# Nanobody substitutions against a MerR family regulator

The target was a MerR family transcriptional regulator from Aeromicrobium, possibly a single domain of it.

Target sequence: MKVSELSRRTGVSIHRLRRWEAAGLVQAHRDGRGVRHFDDAAVRVVTFVAMARDLGFGLDRIGRIAPGYAAGRVSIDEYVGHLQTRLTEIDAQIAELQEQRRRVVDHVAWFDARRPHPLEESP

Starting nanobody, numbered sequentially like the target: QVQLQESGGGLVQPGGSLRLSCAASGTDIILADLGWYRQAPGKERELVASIFMFGKTNYAESVEGRFTISRDNVKNTLYLQMNSLKPEDTAMYYCRDLFSGSWGQGTQVTVSS

Co-folded model of the target and the binder:
């Protein structure tokens, strides 16, 4: 199928599909007229990549998982393991953002404590 | 070993409906990536619809809005509900396990006035 049909079927933009092809995550071939085509298997692979990207997996990690997915060799326990690792990373990111938020709050308080009082402002 | 058995094909008038079934064994359909393909005389097999893990589906442009792929985990069966059938939908329809590459034997759908 052409890239436009693959895009339509999967909901993944043509720009993303070309990027993922360039990264080796999905394979295309050229026909006798030089037009880029994808096998039907590409629909399955692209759908998997899109779901993994939505969950925040990086392309390098997806590239390591995708061959096993494509071959049907990834067990439920392996999928759960990858997802639990991603949850741990998300929890760490939440904690980091909460700490950053606290630092911002402290900076606001520092400046608020140094505001001129209304009685001290020049008219 | 994955085994697939299609049924539900037949002769129908334009605008009619059919539901194809694909009984699966040797795989748990809830975890499977499955597809319906069709092959018209003199043409290559075409991927019509797929259903993936987590219920993600896709359709060929020519059937979108008219066909619905679904599965019944209790019966371990894949379905293709085909509505508003057109003569160009005439083909042998196959289900396929996209992991193993296994094919069913096919069921004929003929749309003719």

All structures and binding effects described here were predicted by computation, and none was measured.

Mutant 1. F52Y+F54W changed CDR2, where Phe52 lay against target Val43, Arg44 and Thr47, and Phe54 against target Met51. The predicted interface was worse than that of the starting design, which remained the running best. Trp54 added target Thr47, Phe48 and Tyr69, but Tyr52 lost Val43, and binder Lys56 and Glu61 lost target Met51 and Arg8, respectively. These losses may have outweighed the larger ring's reach.

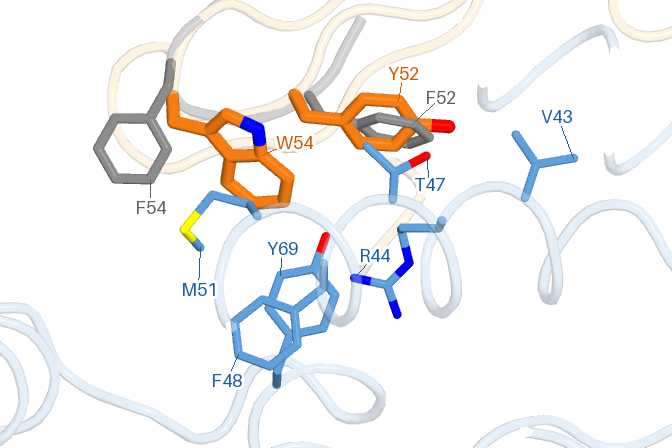
F52Y+F54W with target Arg44, Thr47, Phe48 and Met51; close-ups show old side chains gray, new ones orange and target residues blue. Throughout, dashed lines are the polar contacts of just the one model drawn; the discussion ignores those that don't recur across predictions.

Mutant 2. L31P+F99Y replaced CDR1 Leu31, which touched target Ile76, and CDR3 Phe99, which touched target Arg44, Tyr69 and Gly72. In a word, the prediction was neutral, and neither substitution was kept. Pro31 had no steady contact and Tyr99 lost Tyr69, suggesting that those contacts contributed little.

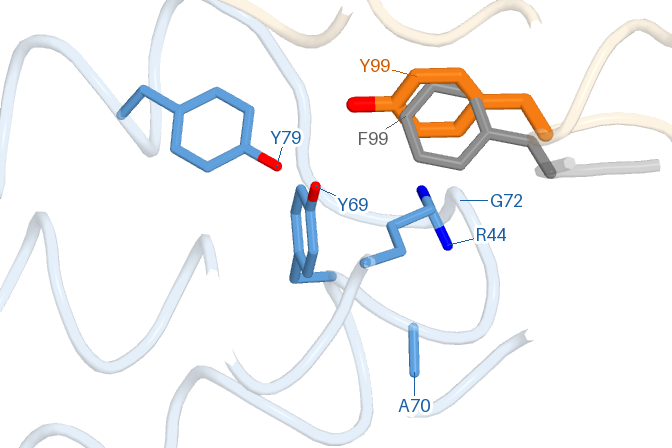
F99Y with target Arg44, Tyr69 and Gly72.

Mutant 3. K56N+L98F+F99Y altered Phe99 again, along with Lys56, against target Thr47 and Met51, and Leu98, against target Arg44. With these in place, predicted binding was about the same, and the running best stood. Asn56 kept only Thr47, Phe98 kept Arg44, and Tyr99 touched target Ala71 and Gly72. Binder Phe54 gained target Phe48 while Met53 lost target Tyr69, so gains and losses may have cancelled.

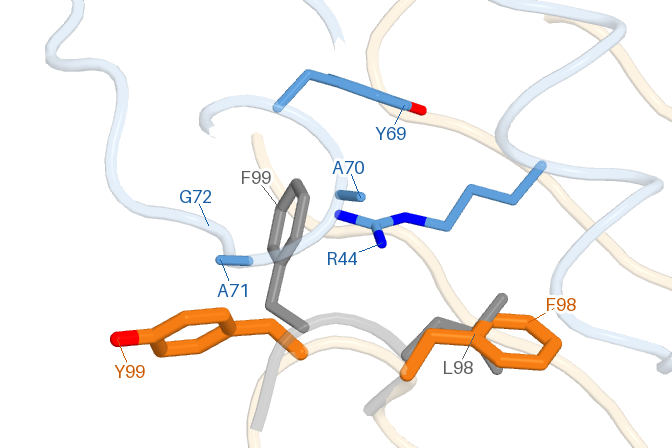
F99Y+L98F with target Arg44, Ala71 and Gly72.

Mutant 4. F52W+F54S enlarged the ring beside target Val43, Arg44 and Thr47 and removed the one on Met51. The complex was predicted to be far less stable, with no reliable pose. Tryptophan may have crowded the helix, or serine left its nonpolar surface uncovered.

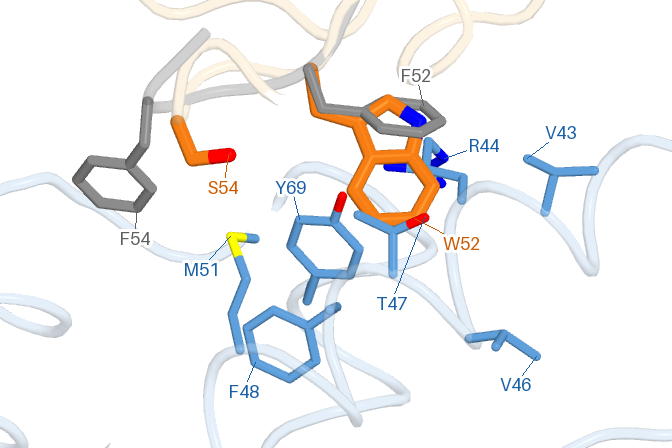
F52W+F54S laid onto the earlier pose, with target Val43, Arg44, Thr47 and Met51.

Mutant 5. D33N+L98S changed Asp33, which formed a salt bridge with target Arg44 and a hydrogen bond with Tyr69, and Leu98, which leaned on the same arginine. Predicted binding dropped sharply, and the binder could not be placed confidently. Arg44 had probably lost both a countercharge and nonpolar cover.

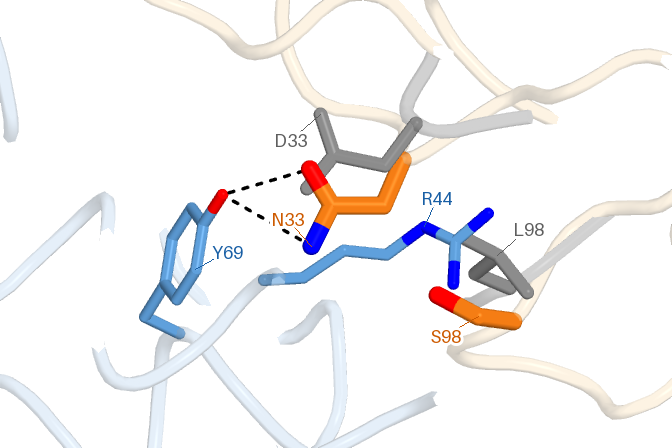
D33N+L98S with target Arg44 and Tyr69.

Mutant 6. D33H+L98S replaced the same partners of target Arg44, now with histidine at 33. The modelled interface was far worse than that of the running best, its geometry uncertain. Histidine cannot supply aspartate's negative charge, but the shared L98S could also explain both results.

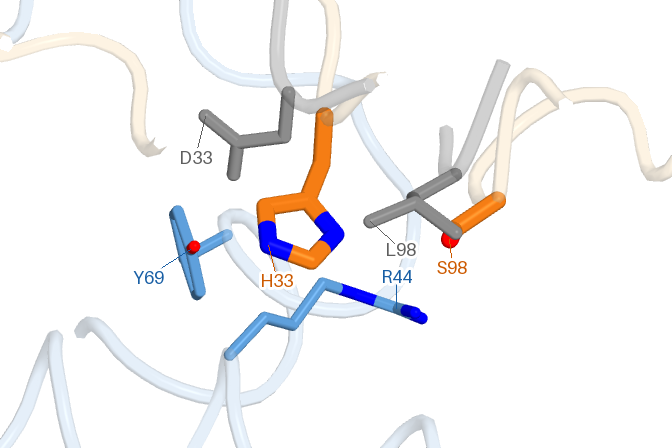
D33H+L98S with target Arg44 and Tyr69.

Mutant 7. F52H+Y59K+F99Y changed both phenylalanines touching target Arg44, plus Tyr59, whose backbone hydrogen-bonded to target Arg8. The computed verdict was much worse, with no dependable pose. F99Y had been tolerated before, so suspicion fell on the more polar His52 or on Lys59, a positive charge near an arginine.

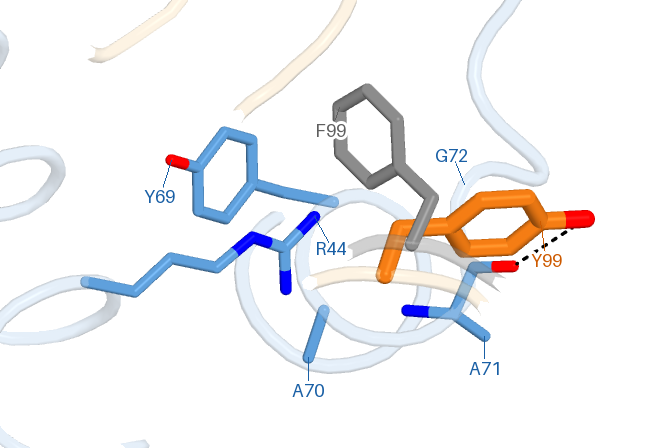
F99Y with target Arg44, Tyr69 and Gly72.

Mutant 8. F52M+T57V+Y59G replaced the ring on target Val43, Arg44 and Thr47, a threonine that grazed Arg9, and the tyrosine bonded to Arg8. Predicted binding was far weaker, and no convincing complex emerged. Methionine lacks a flat packing face, and glycine may have loosened the backbone.

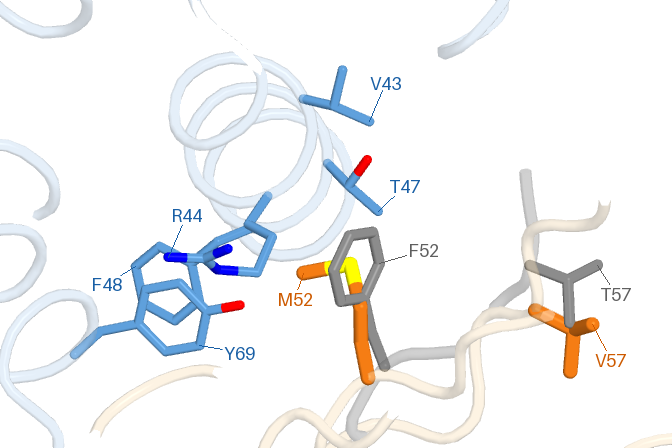
F52M+T57V with target Val43, Arg44 and Thr47.

Mutant 9. Y59K+L98D introduced charges at Tyr59, by target Arg8, and Leu98, on target Arg44. The modelled complex became much less stable and had no trustworthy pose. An acid near Arg44 was evidently not sufficient; lost nonpolar packing or repulsion between Lys59 and Arg8 may have dominated.

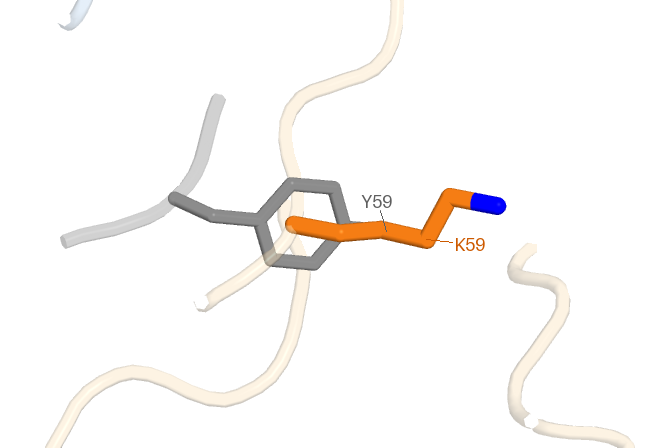
Y59K, with no target residue close enough to be drawn.

Mutant 10. F52E+F99K put charges in place of the rings flanking target Arg44. Expected binding fell steeply, leaving the binder's placement unresolved. Glu52 probably suited the methyl groups of target Val43 and Thr47 poorly, and Lys99 could have repelled Arg44.

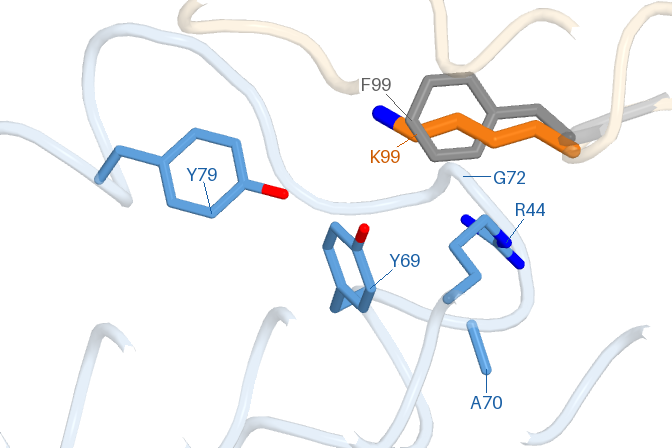
F99K laid onto the earlier pose, with target Arg44, Tyr69 and Gly72.

Mutant 11. T57D+N58E made acids of Thr57, which brushed target Arg9, and Asn58, which touched Arg9 and Val43. The predicted interface was far worse, with no credible pose. The old contacts did not clearly explain this, though burying a charge against Val43 could be costly.

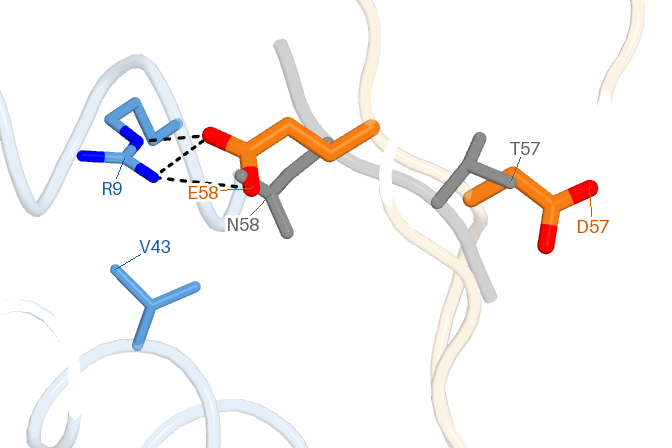
N58E+T57D with target Arg9 and Val43.

Mutant 12. D33F+F52E replaced the acid paired with target Arg44 by a ring, and the ring on Arg44 by an acid. In short, the prediction was much worse, and no pose was reliable. Charge and packing apparently could not trade places around this arginine.

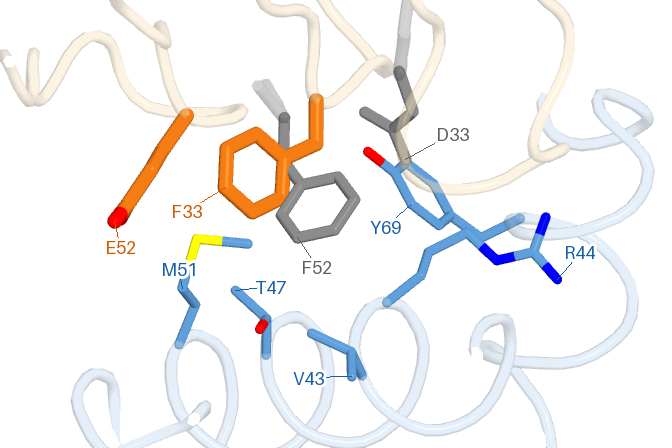
D33F+F52E with target Arg44, Thr47 and Tyr69.

Mutant 13. F52Y+M53F changed Phe52, on target Val43, Arg44 and Thr47, and Met53, on target Tyr69 and Tyr79. Predicted binding was stronger, and this became the running best. Phe53 kept both tyrosines, while Tyr52 lost Val43. Binder Asp33 gained packing with Tyr69, and Phe54 with Thr47 and Phe48, although Lys56 lost Met51 and Asn58 lost Arg9. A rigid ring plausibly suited the tyrosines better than methionine, but M53F was never tested alone.

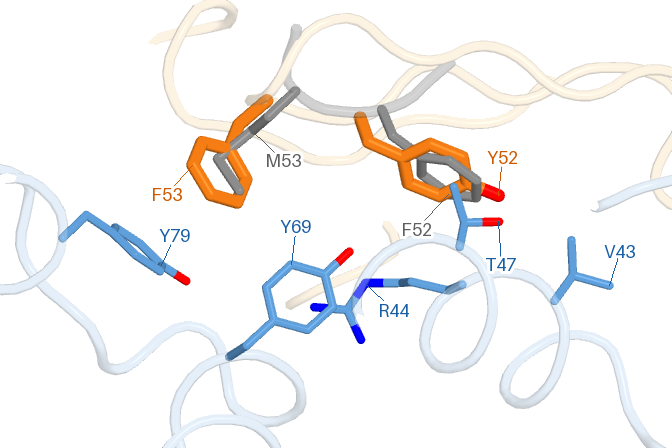
F52Y+M53F with target Arg44, Thr47, Tyr69 and Tyr79.

Mutant 14. Y52F+F54P reverted Tyr52, on target Arg44 and Thr47, and replaced Phe54, now against target Thr47, Phe48, Met51 and Tyr69. The complex was predicted to be far less stable, without a settled pose. Phe52 had been accommodated earlier, so proline was the likelier cause, removing a ring and constraining the loop.

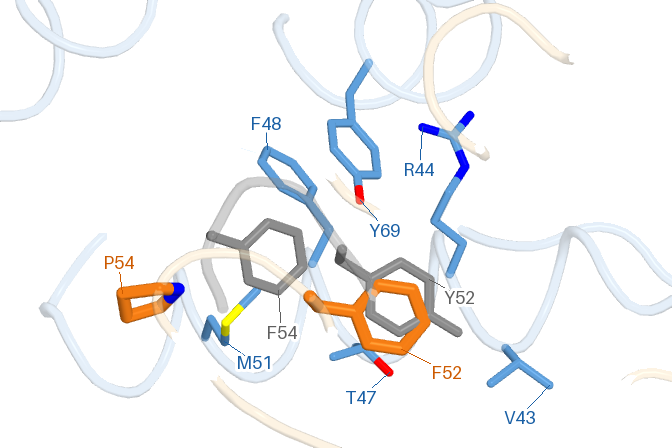
Y52F+F54P with target Thr47, Phe48, Met51 and Tyr69.

Mutant 15. F54M+N58W+F99W changed Phe54, on the patch around target Met51; Asn58, which touched target Val43 and hydrogen-bonded to Thr47; and Phe99, by target Arg44, Tyr69 and Gly72. Computed binding dropped sharply, and no placement was convincing. Lost aromatic packing at 54 or crowding by either tryptophan could have been responsible.

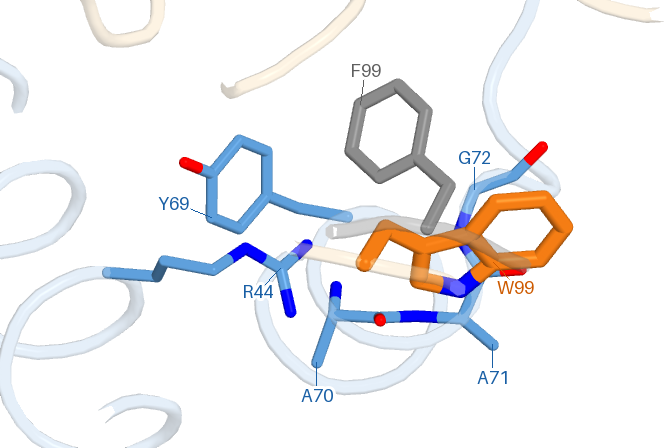
F99W with target Arg44, Tyr69 and Gly72.

Mutant 16. L98M+F99G altered CDR3, where Leu98 touched target Arg44 and Phe99 touched Arg44, Tyr69 and Gly72. The predicted interface was better than that of the running best, and both substitutions were carried forward. Met98 stayed on Arg44, while Gly99 only skimmed the target. Binder Phe54 lost Tyr69, but Arg96 gained a salt bridge with target Asp40. Less bulk may have let CDR3 settle into that pairing.

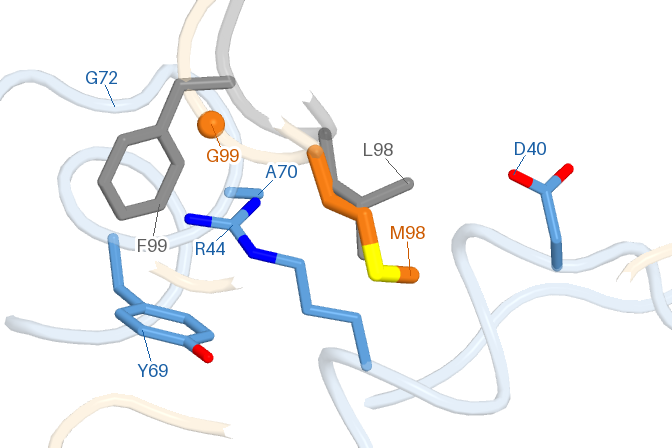
F99G+L98M with target Asp40, Arg44 and Tyr69.

Mutant 17. L31Y+F54M replaced Leu31, on target Ile76, and Phe54, on target Thr47, Phe48 and Met51. In a word, the prediction was worse, and the running best stood. Tyr31 still touched Ile76, but Met54 made no steady contact, and binder Arg96 lost its bridge to Asp40. A flexible chain seemed a poor replacement for the ring.

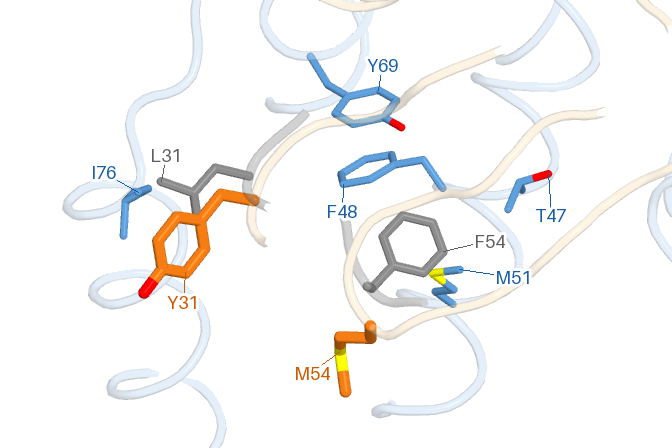
F54M+L31Y with target Thr47, Phe48, Met51 and Ile76.

Mutant 18. S50E+Y52F+F54W changed Ser50, which had no steady contact, Tyr52, on target Arg44 and Thr47, and Phe54, on target Thr47, Phe48 and Met51. With these in place, predicted binding was stronger, giving a new running best. Glu50 formed a salt bridge with target Arg9, Phe52 kept the tyrosine's contacts, and Trp54 added Tyr69. The pose shifted, and binder Leu31 reached target Tyr79. Framework Tyr37 and Leu47 left Asp40; Tyr37 hydrogen-bonded to Arg9, while Leu47 traded its backbone bond to Arg9 for packing. The new charge pair plausibly helped, but no substitution was isolated, and Trp54 had also appeared in the poorer mutant 1.

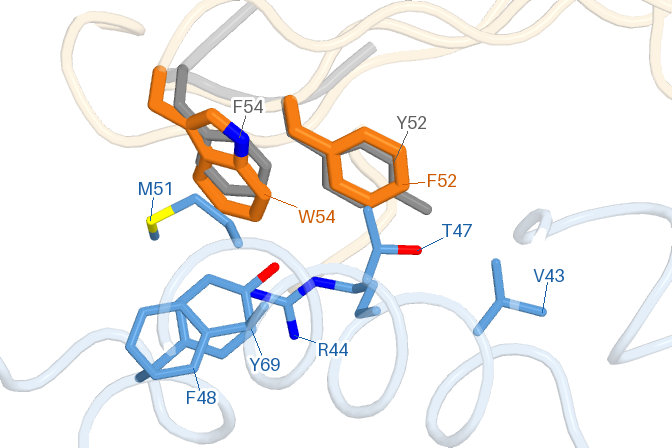
F54W+Y52F with target Arg44, Thr47, Phe48, Met51 and Tyr69.

Mutant 19. E50K+M98L+G99R changed Glu50, paired with target Arg9, and Met98 and Gly99, which respectively leaned on and grazed target Arg44. The complex was predicted to be far less stable, with no reliable pose. Leu98 had been tolerated before, so the likelier cause was positive charge facing the target's arginines.

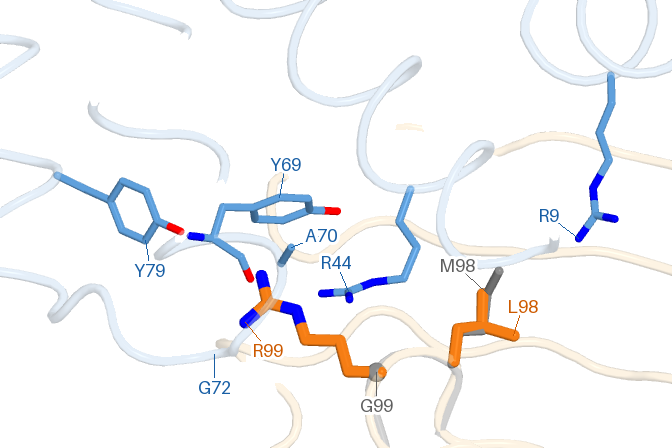
G99R+M98L laid onto the earlier pose, with target Arg9, Arg44 and Tyr69.

The best design overall was mutant 18, carrying S50E+M53F+F54W+L98M+F99G relative to the start. Its predicted binding was far better than the starting design's, and its interface was modelled confidently.

Final sequence: QVQLQESGGGLVQPGGSLRLSCAASGTDIILADLGWYRQAPGKERELVAEIFFWGKTNYAESVEGRFTISRDNVKNTLYLQMNSLKPEDTAMYYCRDMGSGSWGQGTQVTVSS

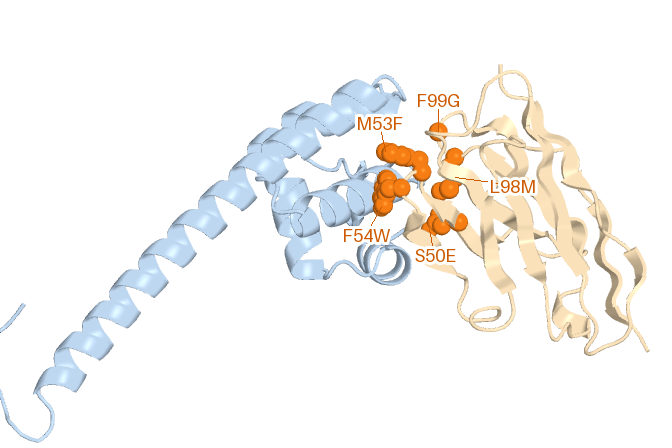
The final complex, with the target pale blue, the binder pale orange and side chains that differ from the start as orange spheres.

The predictions favored an aromatic CDR2 supported by well-placed charge pairs. On the binder, that meant phenylalanine or tyrosine at 52 against target Arg44 and Thr47, phenylalanine at 53 against Tyr69 and Tyr79, and phenylalanine or tryptophan at 54 over Thr47, Phe48 and Met51. Binder Asp33, Glu50 and Arg96 paired with target Arg44, Arg9 and Asp40, respectively. Position 98 suited a nonpolar side chain on Arg44, while 99 needed no ring and 31 tolerated change.

The predictions disfavored replacing Asp33 or Tyr59, losing the ring at 52 or 54, placing serine or aspartate at 98, and pointing positive charges at the target's arginines. Acids at 52, 57 and 58 also appeared only in much poorer designs, so charge seemed to need precise placement. Because every mutant combined substitutions, these preferences remained inferences.